Interviewer: The target is large ribosomal subunit protein bL17c: MRHGNGLRKLNRTSEHRQAMLRNMMNSLITHEAIKTTLPKAKELRRVVEPMITLAKQSTVANRRLAFARLRDQDSVKKLFDELGPRYKTRPGGYTRILKMGFRVGDNAPMAFVELVDRPEPVAAAAVEEKTAS

The starting antibody Fv, numbered sequentially along each chain, is: VH: EVQLVESGGGLVQPGGSLRLSCAASGFTFSDYYMNWVRQAPGKGLEWVGQIFTKSYSYTTHYAESVKGRFTISRDDSKNSLYLQMNSLKTEDTAVYYCARDSSGFAPTDYYWGQGTTVTVSS VL: DIVMTQTPLSLSVTPGQPASISCKSSQSVDVEGELSLLNWVLQKPGQSPQRLIYEASNRDSGVPDRFSGSGSGTDFTLKISRVEAEDVGVYYCMQEVDGVTFGQGTKLEIK

Structure prediction before any mutation:
């Protein structure tokens, strides 16, 4: 009997688990905040934080490995262009999990996962002349 | 159609300098890491160095054999890659290729130019 | 530097016969034990180099399926199942895990 899609047998297929986690990583990288179940949030943190660490060094090797894992060019671009530099001096702990009560129906514990230190866009109009031409 | 066209090769004496250019078209040049690769007459391929994109402050890396003598630069507004070669040695005699690295995000699409010949000889 | 060693350095093949080229690296060219950043490059006579295989076993677009790559870690092989006249040239293995280095090249000729 199925008990919802978030708490299935974890040893059933590694391909399905990898695809789910890849999609969640891509969503978190893209949106910087997502809502999911608490168990999935903990799994997401476990897999996405090494990706941000990888992106701190923008070598060919690291970018190729990131693409092999994420399989999404826009996510890899953002990971290396924005997130890696953003967290370069931070030794870890790039995500935060906020518990969000329980989902109606199956009573699943819910969580909000977000990147820490999400900056608002800097108002750079006063300095754009210094970027050359 | 991706195109990479090298120019600026020629004959130069040891100790001299030369500047190579690579004109790029058919792709968004500013998104790609770029490489220089050379081939001495009758010899194999040798990597010279690479330059990153603006997001990484155009960071450069060089093979040990050219470090301190060669400088890679790029002008994204002109879709151009450059190699400034100083203190040239006879060992630097080669055909020089510019090569587009992958986009930095996808693992494919190495593209090579036709090459320009540099001869360092007394 | 990672040294790439190819064998053989020269290969003479009757058309239609298979060919095999070995490439060994002085250090692993795998990223985190998972992805091999090993390429095979062909330079035909009088032409610029062209990449055939990336990440050890993936053919570039337009590369005939008679070319196949295999291996991981430090040991890699390029195979041509049936050599054709257009396959003549020099084949290089190339690592890109730490800088870039090429093997010495393997010259393929038709008998």
């Amino acid at each position: 009997m199925r008990h919802g899609n978030g708490l299935r047998k974890l040893n059933r297929t590694s391909e399905h688990r990898q695809a789910m986690l890849r999609n969640m990583m891509n969503s978190l990288i893209t949106h910087e905040a997502i809502k999911t179940t608490l168990p999935k949030a903990k799994e997401l943190r476990r897999v996405v934080e090494p990706m941000i660490t990888l992106a701190k060094q923008s070598t060919v090797a690291n970018r190729r490995l990131a693409f092999a894992r994420l399989r999404d060019q826009d996510s890899v671009k953002k990971l290396f262009d924005e997130l890696g530099p953003r967290y370069k001096t931070r030794p870890g702990g790039y995500t935060r999990i906020l518990k969000m009560g329980f989902r109606v129906g199956d009573n699943a514990p819910m969580a909000f996962v977000e990147l820490v230190d999400r900056p608002e866009p800097v108002a750079a109009a006063a300095v754009e002349e210094k970027t050359a031409s | 159609e991706v195109q990479l066209v090298e120019s600026g090769g020629g004959l130069v004496q040891p100790g001299g300098s030369l500047r190579l250019s690579c004109a790029a078209s058919g792709f968004t040049f500013s998104d790609y890491y770029m490489n220089w690769v050379r081939q001495a007459p009758g010899k194999g391929l040798e990597w010279v160095g690479q330059i990153f994109t603006k997001s990484y402050s155009y960071t450069t890396h060089y093979a040990e054999s050219v470090k301190g003598r060669f400088t890679i630069s790029r002008d994204d507004s002109k879709n151009s890659l450059y190699l400034q070669m100083n203190s040239l040695k006879t060992e630097d005699t080669a055909v020089y290729y510019c090569a587009r690295d992958s986009s930095g995000f996808a693992p494919t699409d190495y593209y090579w130019g036709q090459g320009t010949t540099v001869t360092v000889s007394s | 530097d990672i040294v790439m060693t190819q064998t053989p350095l020269s290969l003479s093949v009757t058309p239609g016969q298979p060919a095999s080229i070995s490439c060994k690296s002085s250090q692993s060219v795998d990223v985190e034990g998972e992805l091999s950043l090993l390429n095979w490059v062909l330079q035909k006579p009088g032409q610029s180099p062209q990449r055939l295989i990336y990440e050890a076993s993936n053919r570039d677009s337009g590369v005939p399926d008679r070319f196949s790559g295999s291996g991981s870690g430090t040991d890699f092989t390029l195979k041509i199942s049936r050599v054709e006249a257009e396959d003549v040239g020099v084949y290089y293995c190339m690592q890109e895990v730490d800088g870039v280095t090429f093997g010495q090249g393997t010259k393929l000729e038709i008998k």

Designer: All structures and binding outcomes here are computed predictions, not measurements.

Interviewer: How does light L35Y rank against the starting design?

Designer: Far below it in predicted binding. Light L35 rests against target R64 and L65, while the mutant has no reliable bound arrangement. The aromatic ring may be too bulky beside this helix.

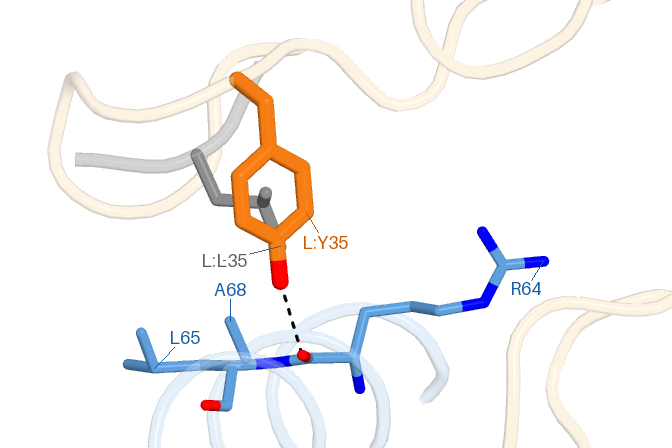
Light L35Y near target R64, L65 and A68, with the old side chain gray, the new one orange and target residues blue. The close-ups each come from a single predicted structure, whose polar contacts are dashed; the text counts only contacts that most of the models share.

Interviewer: Does heavy S102E improve binding?

Designer: No, predicted binding declines sharply. The serine hydrogen-bonds to target R64. Glutamate could in principle pair with that arginine, but no convincing complex emerges. Heavy D101 and light E96 already do so, and another acid may crowd them.

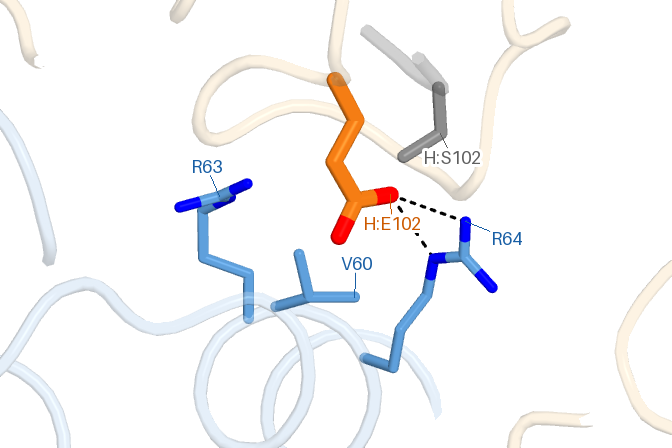
Heavy S102E with target V60, R63 and R64.

Interviewer: Does heavy S55D/F105L make the antibody stick better?

Designer: No, modelled binding is much worse. In the parent, heavy S55 grazes target D81, and heavy F105 lies against target Q73, V76 and K77. The mutant cannot be placed reliably. Repulsion from target D81 is possible, but neither change is isolated.

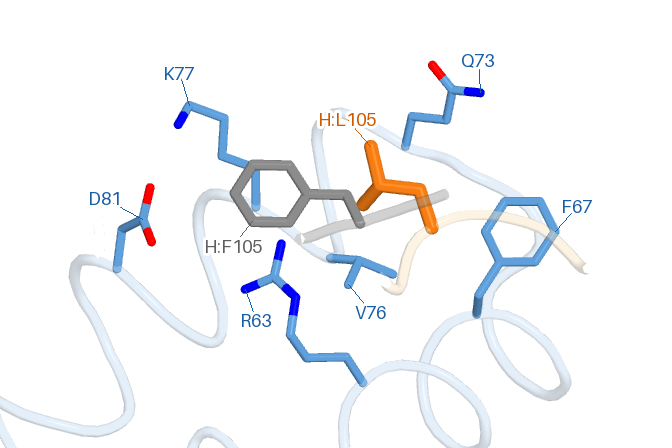
Heavy F105L with target residues including Q73, V76 and K77.

Interviewer: Is light E32Q likely to hurt the interaction?

Designer: No, it is predicted to help, and this mutant becomes the parent. Glutamine keeps the contact with target L65 and replaces a salt bridge to target R69 with a hydrogen bond. Since light E34 already pairs with that arginine, a neutral polar neighbor may suit it better.

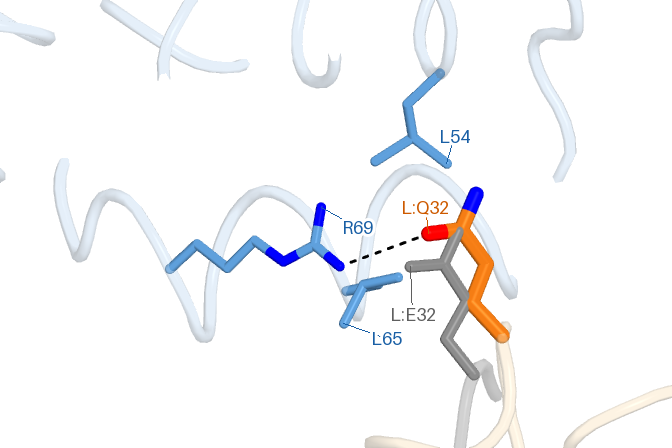
Light E32Q with target L54, L65 and R69.

Interviewer: Where does light V31F rank against this parent?

Designer: Far below it in the predictions. The valine sits against target A61 and L65, and with phenylalanine the binding mode is uncertain. This nonpolar patch probably lacks room for a ring.

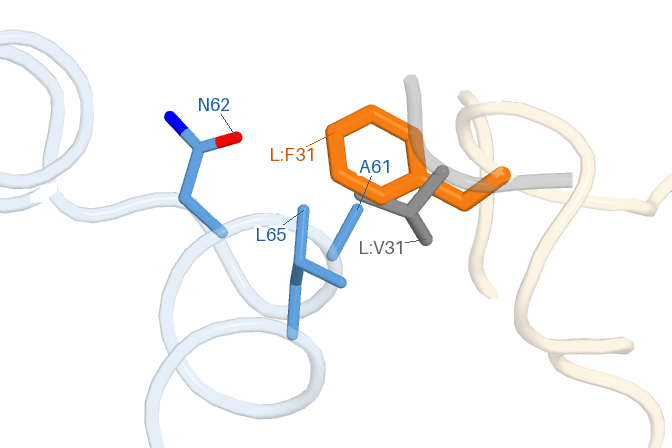
Light V31F with target A61, N62 and L65.

Interviewer: Is binding improved with light Q32M?

Designer: No, computed binding falls steeply, leaving no dependable complex. Methionine could plausibly cover target L65, but it cannot reproduce glutamine's hydrogen bond to target R69. That suggests the polar tip matters, and neutrality alone is not enough.

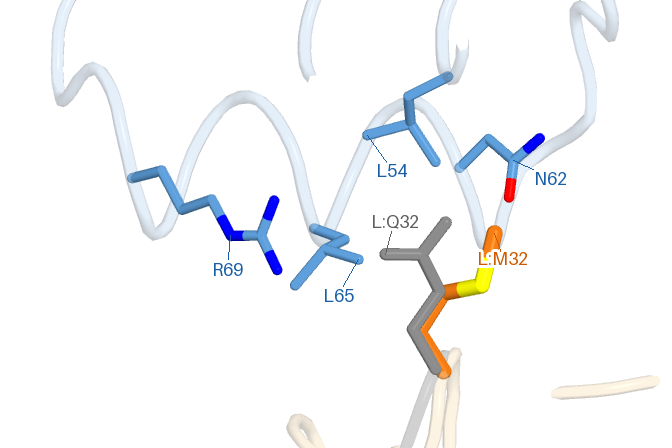
Light Q32M with target L54, N62, L65 and R69.

Interviewer: Does light V31L/L37M tighten the grip?

Designer: No, it is predicted to loosen it greatly. Light V31 touches target A61 and L65, and light L37 touches target A61 and R64. The mutant has no clear placement. Both changes preserve hydrophobicity, so shape may be the problem, though either could be responsible.

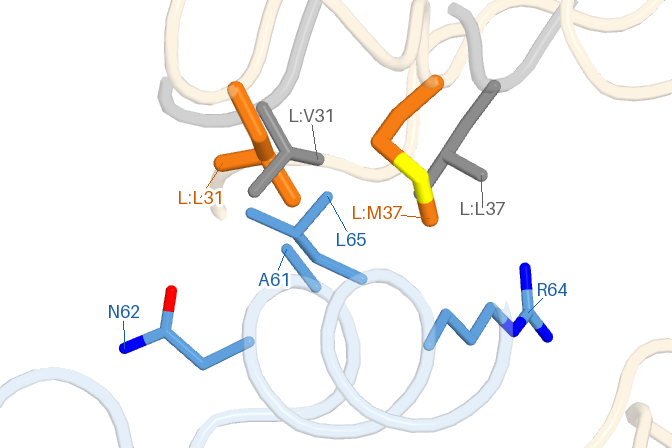
Light V31L/L37M with target A61, N62, R64 and L65.

Interviewer: Would heavy F52D/F105G harm binding?

Designer: No, it is expected to help greatly, and both changes join light E32Q in the parent. Heavy F52 has no consistent target contact, whereas aspartate forms a salt bridge with target R63. Heavy F105, which in the outgoing parent leans on that arginine, becomes a glycine that only brushes target R63, R64 and F67.

The hydrogen bond from heavy S102 to target R64 is lost. Removing the ring may free target R63 to meet the aspartate, but neither change can take the credit alone.

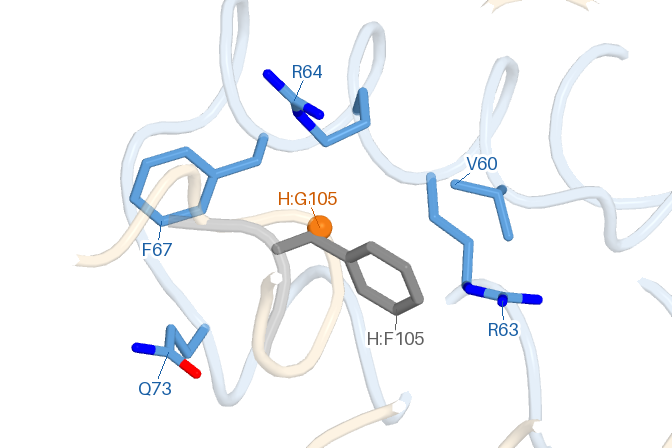
Heavy F105G with target residues including R63, R64 and F67.

Interviewer: How does heavy G105L/light V31D rank?

Designer: Far below the parent in predicted binding, with no trustworthy bound structure. Leucine adds bulk where glycine hardly meets the target, and aspartate puts charge where valine covers target A61 and L65. Either could be costly.

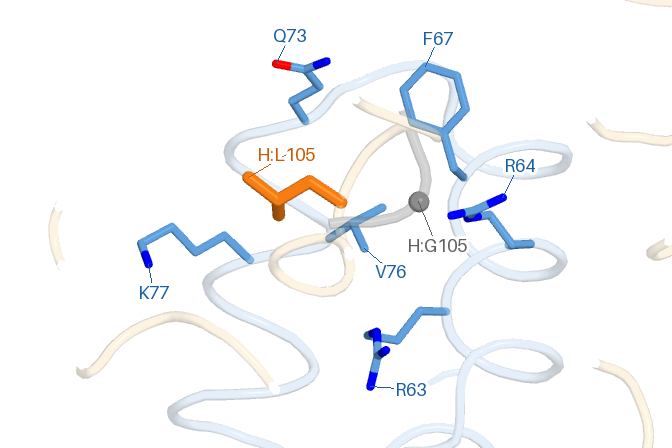
Heavy G105L with target residues including R63, R64 and F67.

Interviewer: Does heavy S55G/light Q32D improve on the parent?

Designer: No, modelled binding declines. Heavy S55 now hydrogen-bonds to target K77; glycine gives that up and merely skims target D81. Light D32 keeps contact with target L65 and turns the hydrogen bond to target R69 into a salt bridge. The result fits a preference for glutamine over an acid, but losing the serine could also explain it.

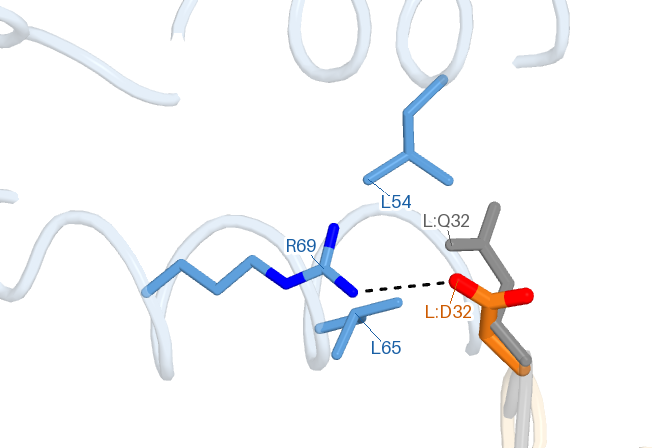
Light Q32D with target L54, L65 and R69.

Interviewer: Does the antibody hold on better with heavy S103Q/light E34Y?

Designer: No, predicted binding is worse. Heavy Q103 retains the hydrogen bond to target Q73 and adds packing there. Light Y34 lies against target L65 and R69 but forfeits glutamate's salt bridge to the latter, and light Q32 loses its hydrogen bond too. Leaving that arginine without these polar partners may outweigh the added packing.

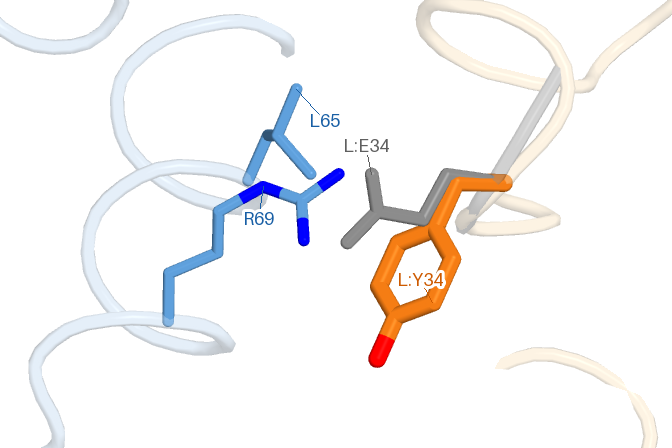
Light E34Y with target L65 and R69.

Interviewer: Is heavy S103A/light E96F likely to hurt?

Designer: Yes, it is predicted to. Alanine lacks serine's hydroxyl but still hydrogen-bonds to target Q73 through its backbone. Phenylalanine rests against target R64 where light E96 makes a salt bridge. The lost charge pairing seems the likelier cause, although the changes are not separated.

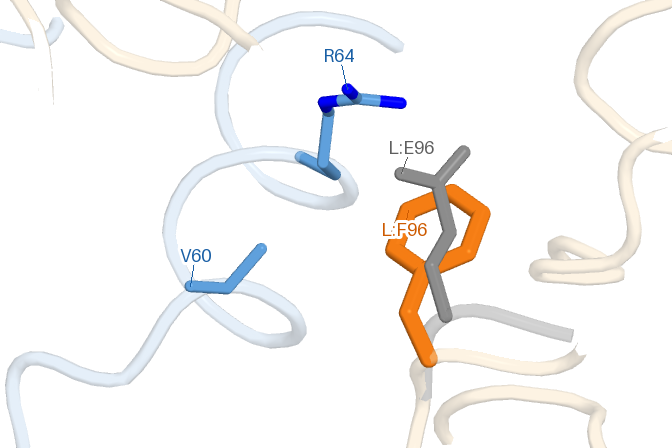
Light E96F with target V60 and R64.

Interviewer: Where does light V31I stand against the parent?

Designer: Below it in computed binding. Isoleucine meets target A61 and L65 just as valine does, so the contacts do not explain the drop. Perhaps even an extra carbon strains the fit.

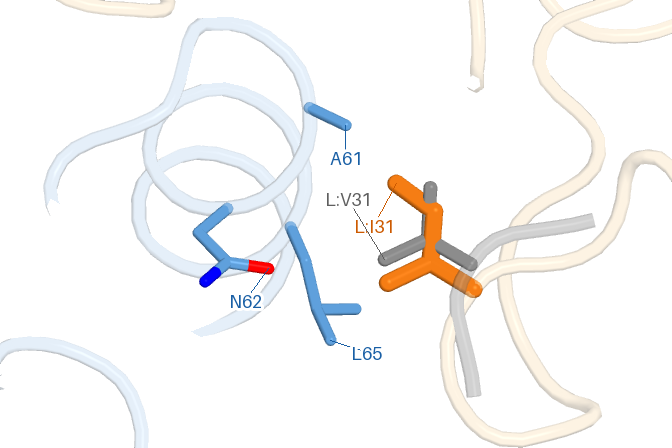
Light V31I with target A61, N62 and L65.

Interviewer: Does heavy G104Y/light V31L give improved binding?

Designer: No, it is predicted to decline. Heavy G104 scarcely reaches target Q73 and V76, while tyrosine lies along target K77 and hydrogen-bonds to it. Leucine keeps valine's contacts with target A61 and L65. Reduced loop flexibility or extra bulk may offset the new interactions.

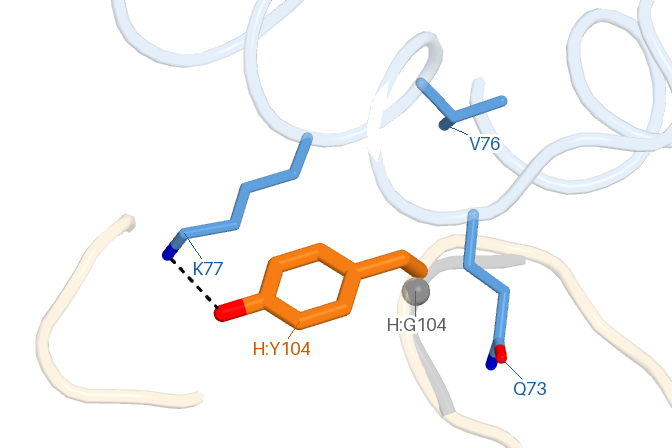
Heavy G104Y with target Q73, V76 and K77.

Interviewer: Does heavy G105Y make it stick better?

Designer: No, modelled binding worsens. Unlike glycine, tyrosine presses against target R63, V76, K77 and D81, and hydrogen-bonds to that aspartate. These gains do not account for the result; the loop may simply sit better with a small, flexible residue.

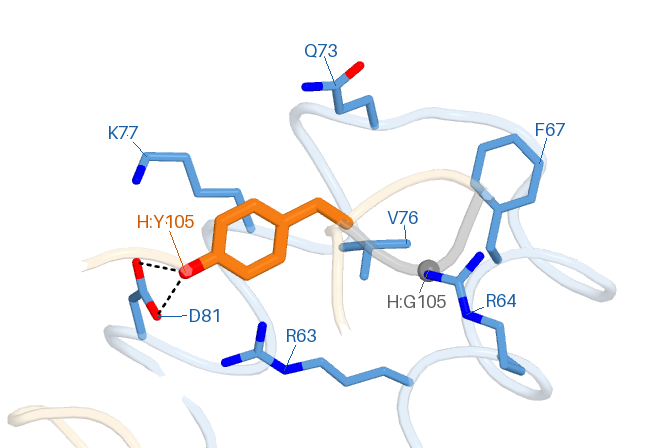
Heavy G105Y with target residues including R63, V76, K77 and D81.

Interviewer: Would light V31L on its own hurt the interaction?

Designer: Yes, that is the prediction. Contact with target A61 and L65 persists, so any misfit appears subtle. Leucine may therefore contribute to the declines in the earlier mutants containing it, which leaves the effects of light L37M and heavy G104Y unresolved.

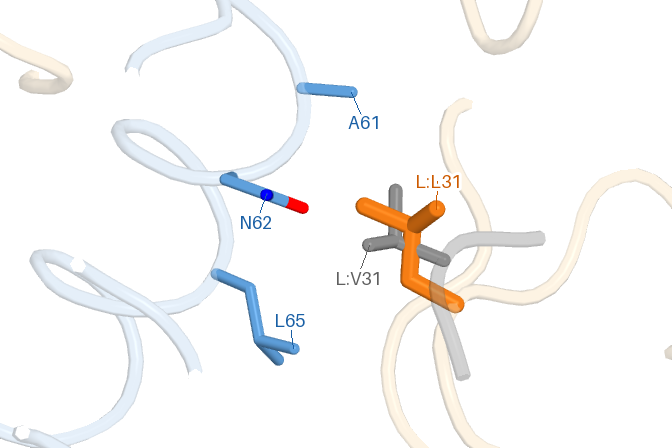
Light V31L with target A61, N62 and L65.

Interviewer: Which design ranks best overall?

Designer: The one combining heavy F52D/F105G with light E32Q. It is predicted to bind far better than the start, with moderate confidence in its interface.

Its sequence is: VH: EVQLVESGGGLVQPGGSLRLSCAASGFTFSDYYMNWVRQAPGKGLEWVGQIDTKSYSYTTHYAESVKGRFTISRDDSKNSLYLQMNSLKTEDTAVYYCARDSSGGAPTDYYWGQGTTVTVSS VL: DIVMTQTPLSLSVTPGQPASISCKSSQSVDVQGELSLLNWVLQKPGQSPQRLIYEASNRDSGVPDRFSGSGSGTDFTLKISRVEAEDVGVYYCMQEVDGVTFGQGTKLEIK

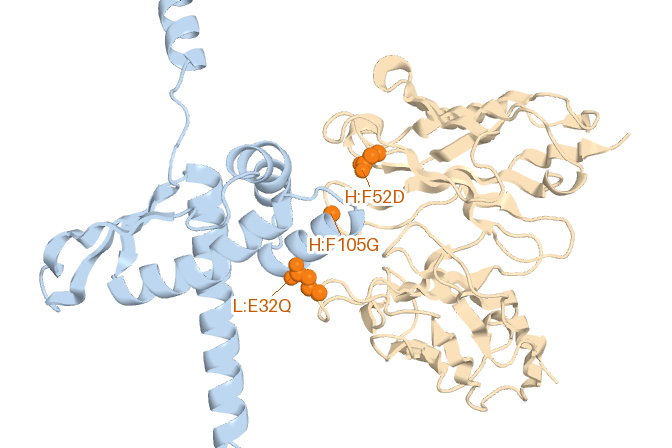
The whole final complex, with the target pale blue, the binder pale orange and side chains that differ from the start as orange spheres.

Interviewer: What does this target want from a binder?

Designer: The predictions favor acidic and polar partners for its helical arginines: heavy D52 for target R63, light E55 and E96 for target R64, and light E34 with neutral light Q32 for target R69. Small polar residues, heavy S55 and S103, hydrogen-bond to target K77 and Q73 respectively.

They also favor compact aliphatic side chains, light V31, L35 and L37, over target A61, R64 and L65. Heavy A106 and P107 cover target F67, while the aromatic heavy Y33 meets target V60 and heavy Y56 meets target S58, R63 and F80.

The predictions argue against enlarging light V31, light L35 or heavy G105, placing methionine at light 32, or adding glutamate at heavy 102. Trading salt bridges for aromatic packing also looks unfavorable, though that evidence comes from paired changes. On this surface, fit and well-placed charge appear to matter more than added contact.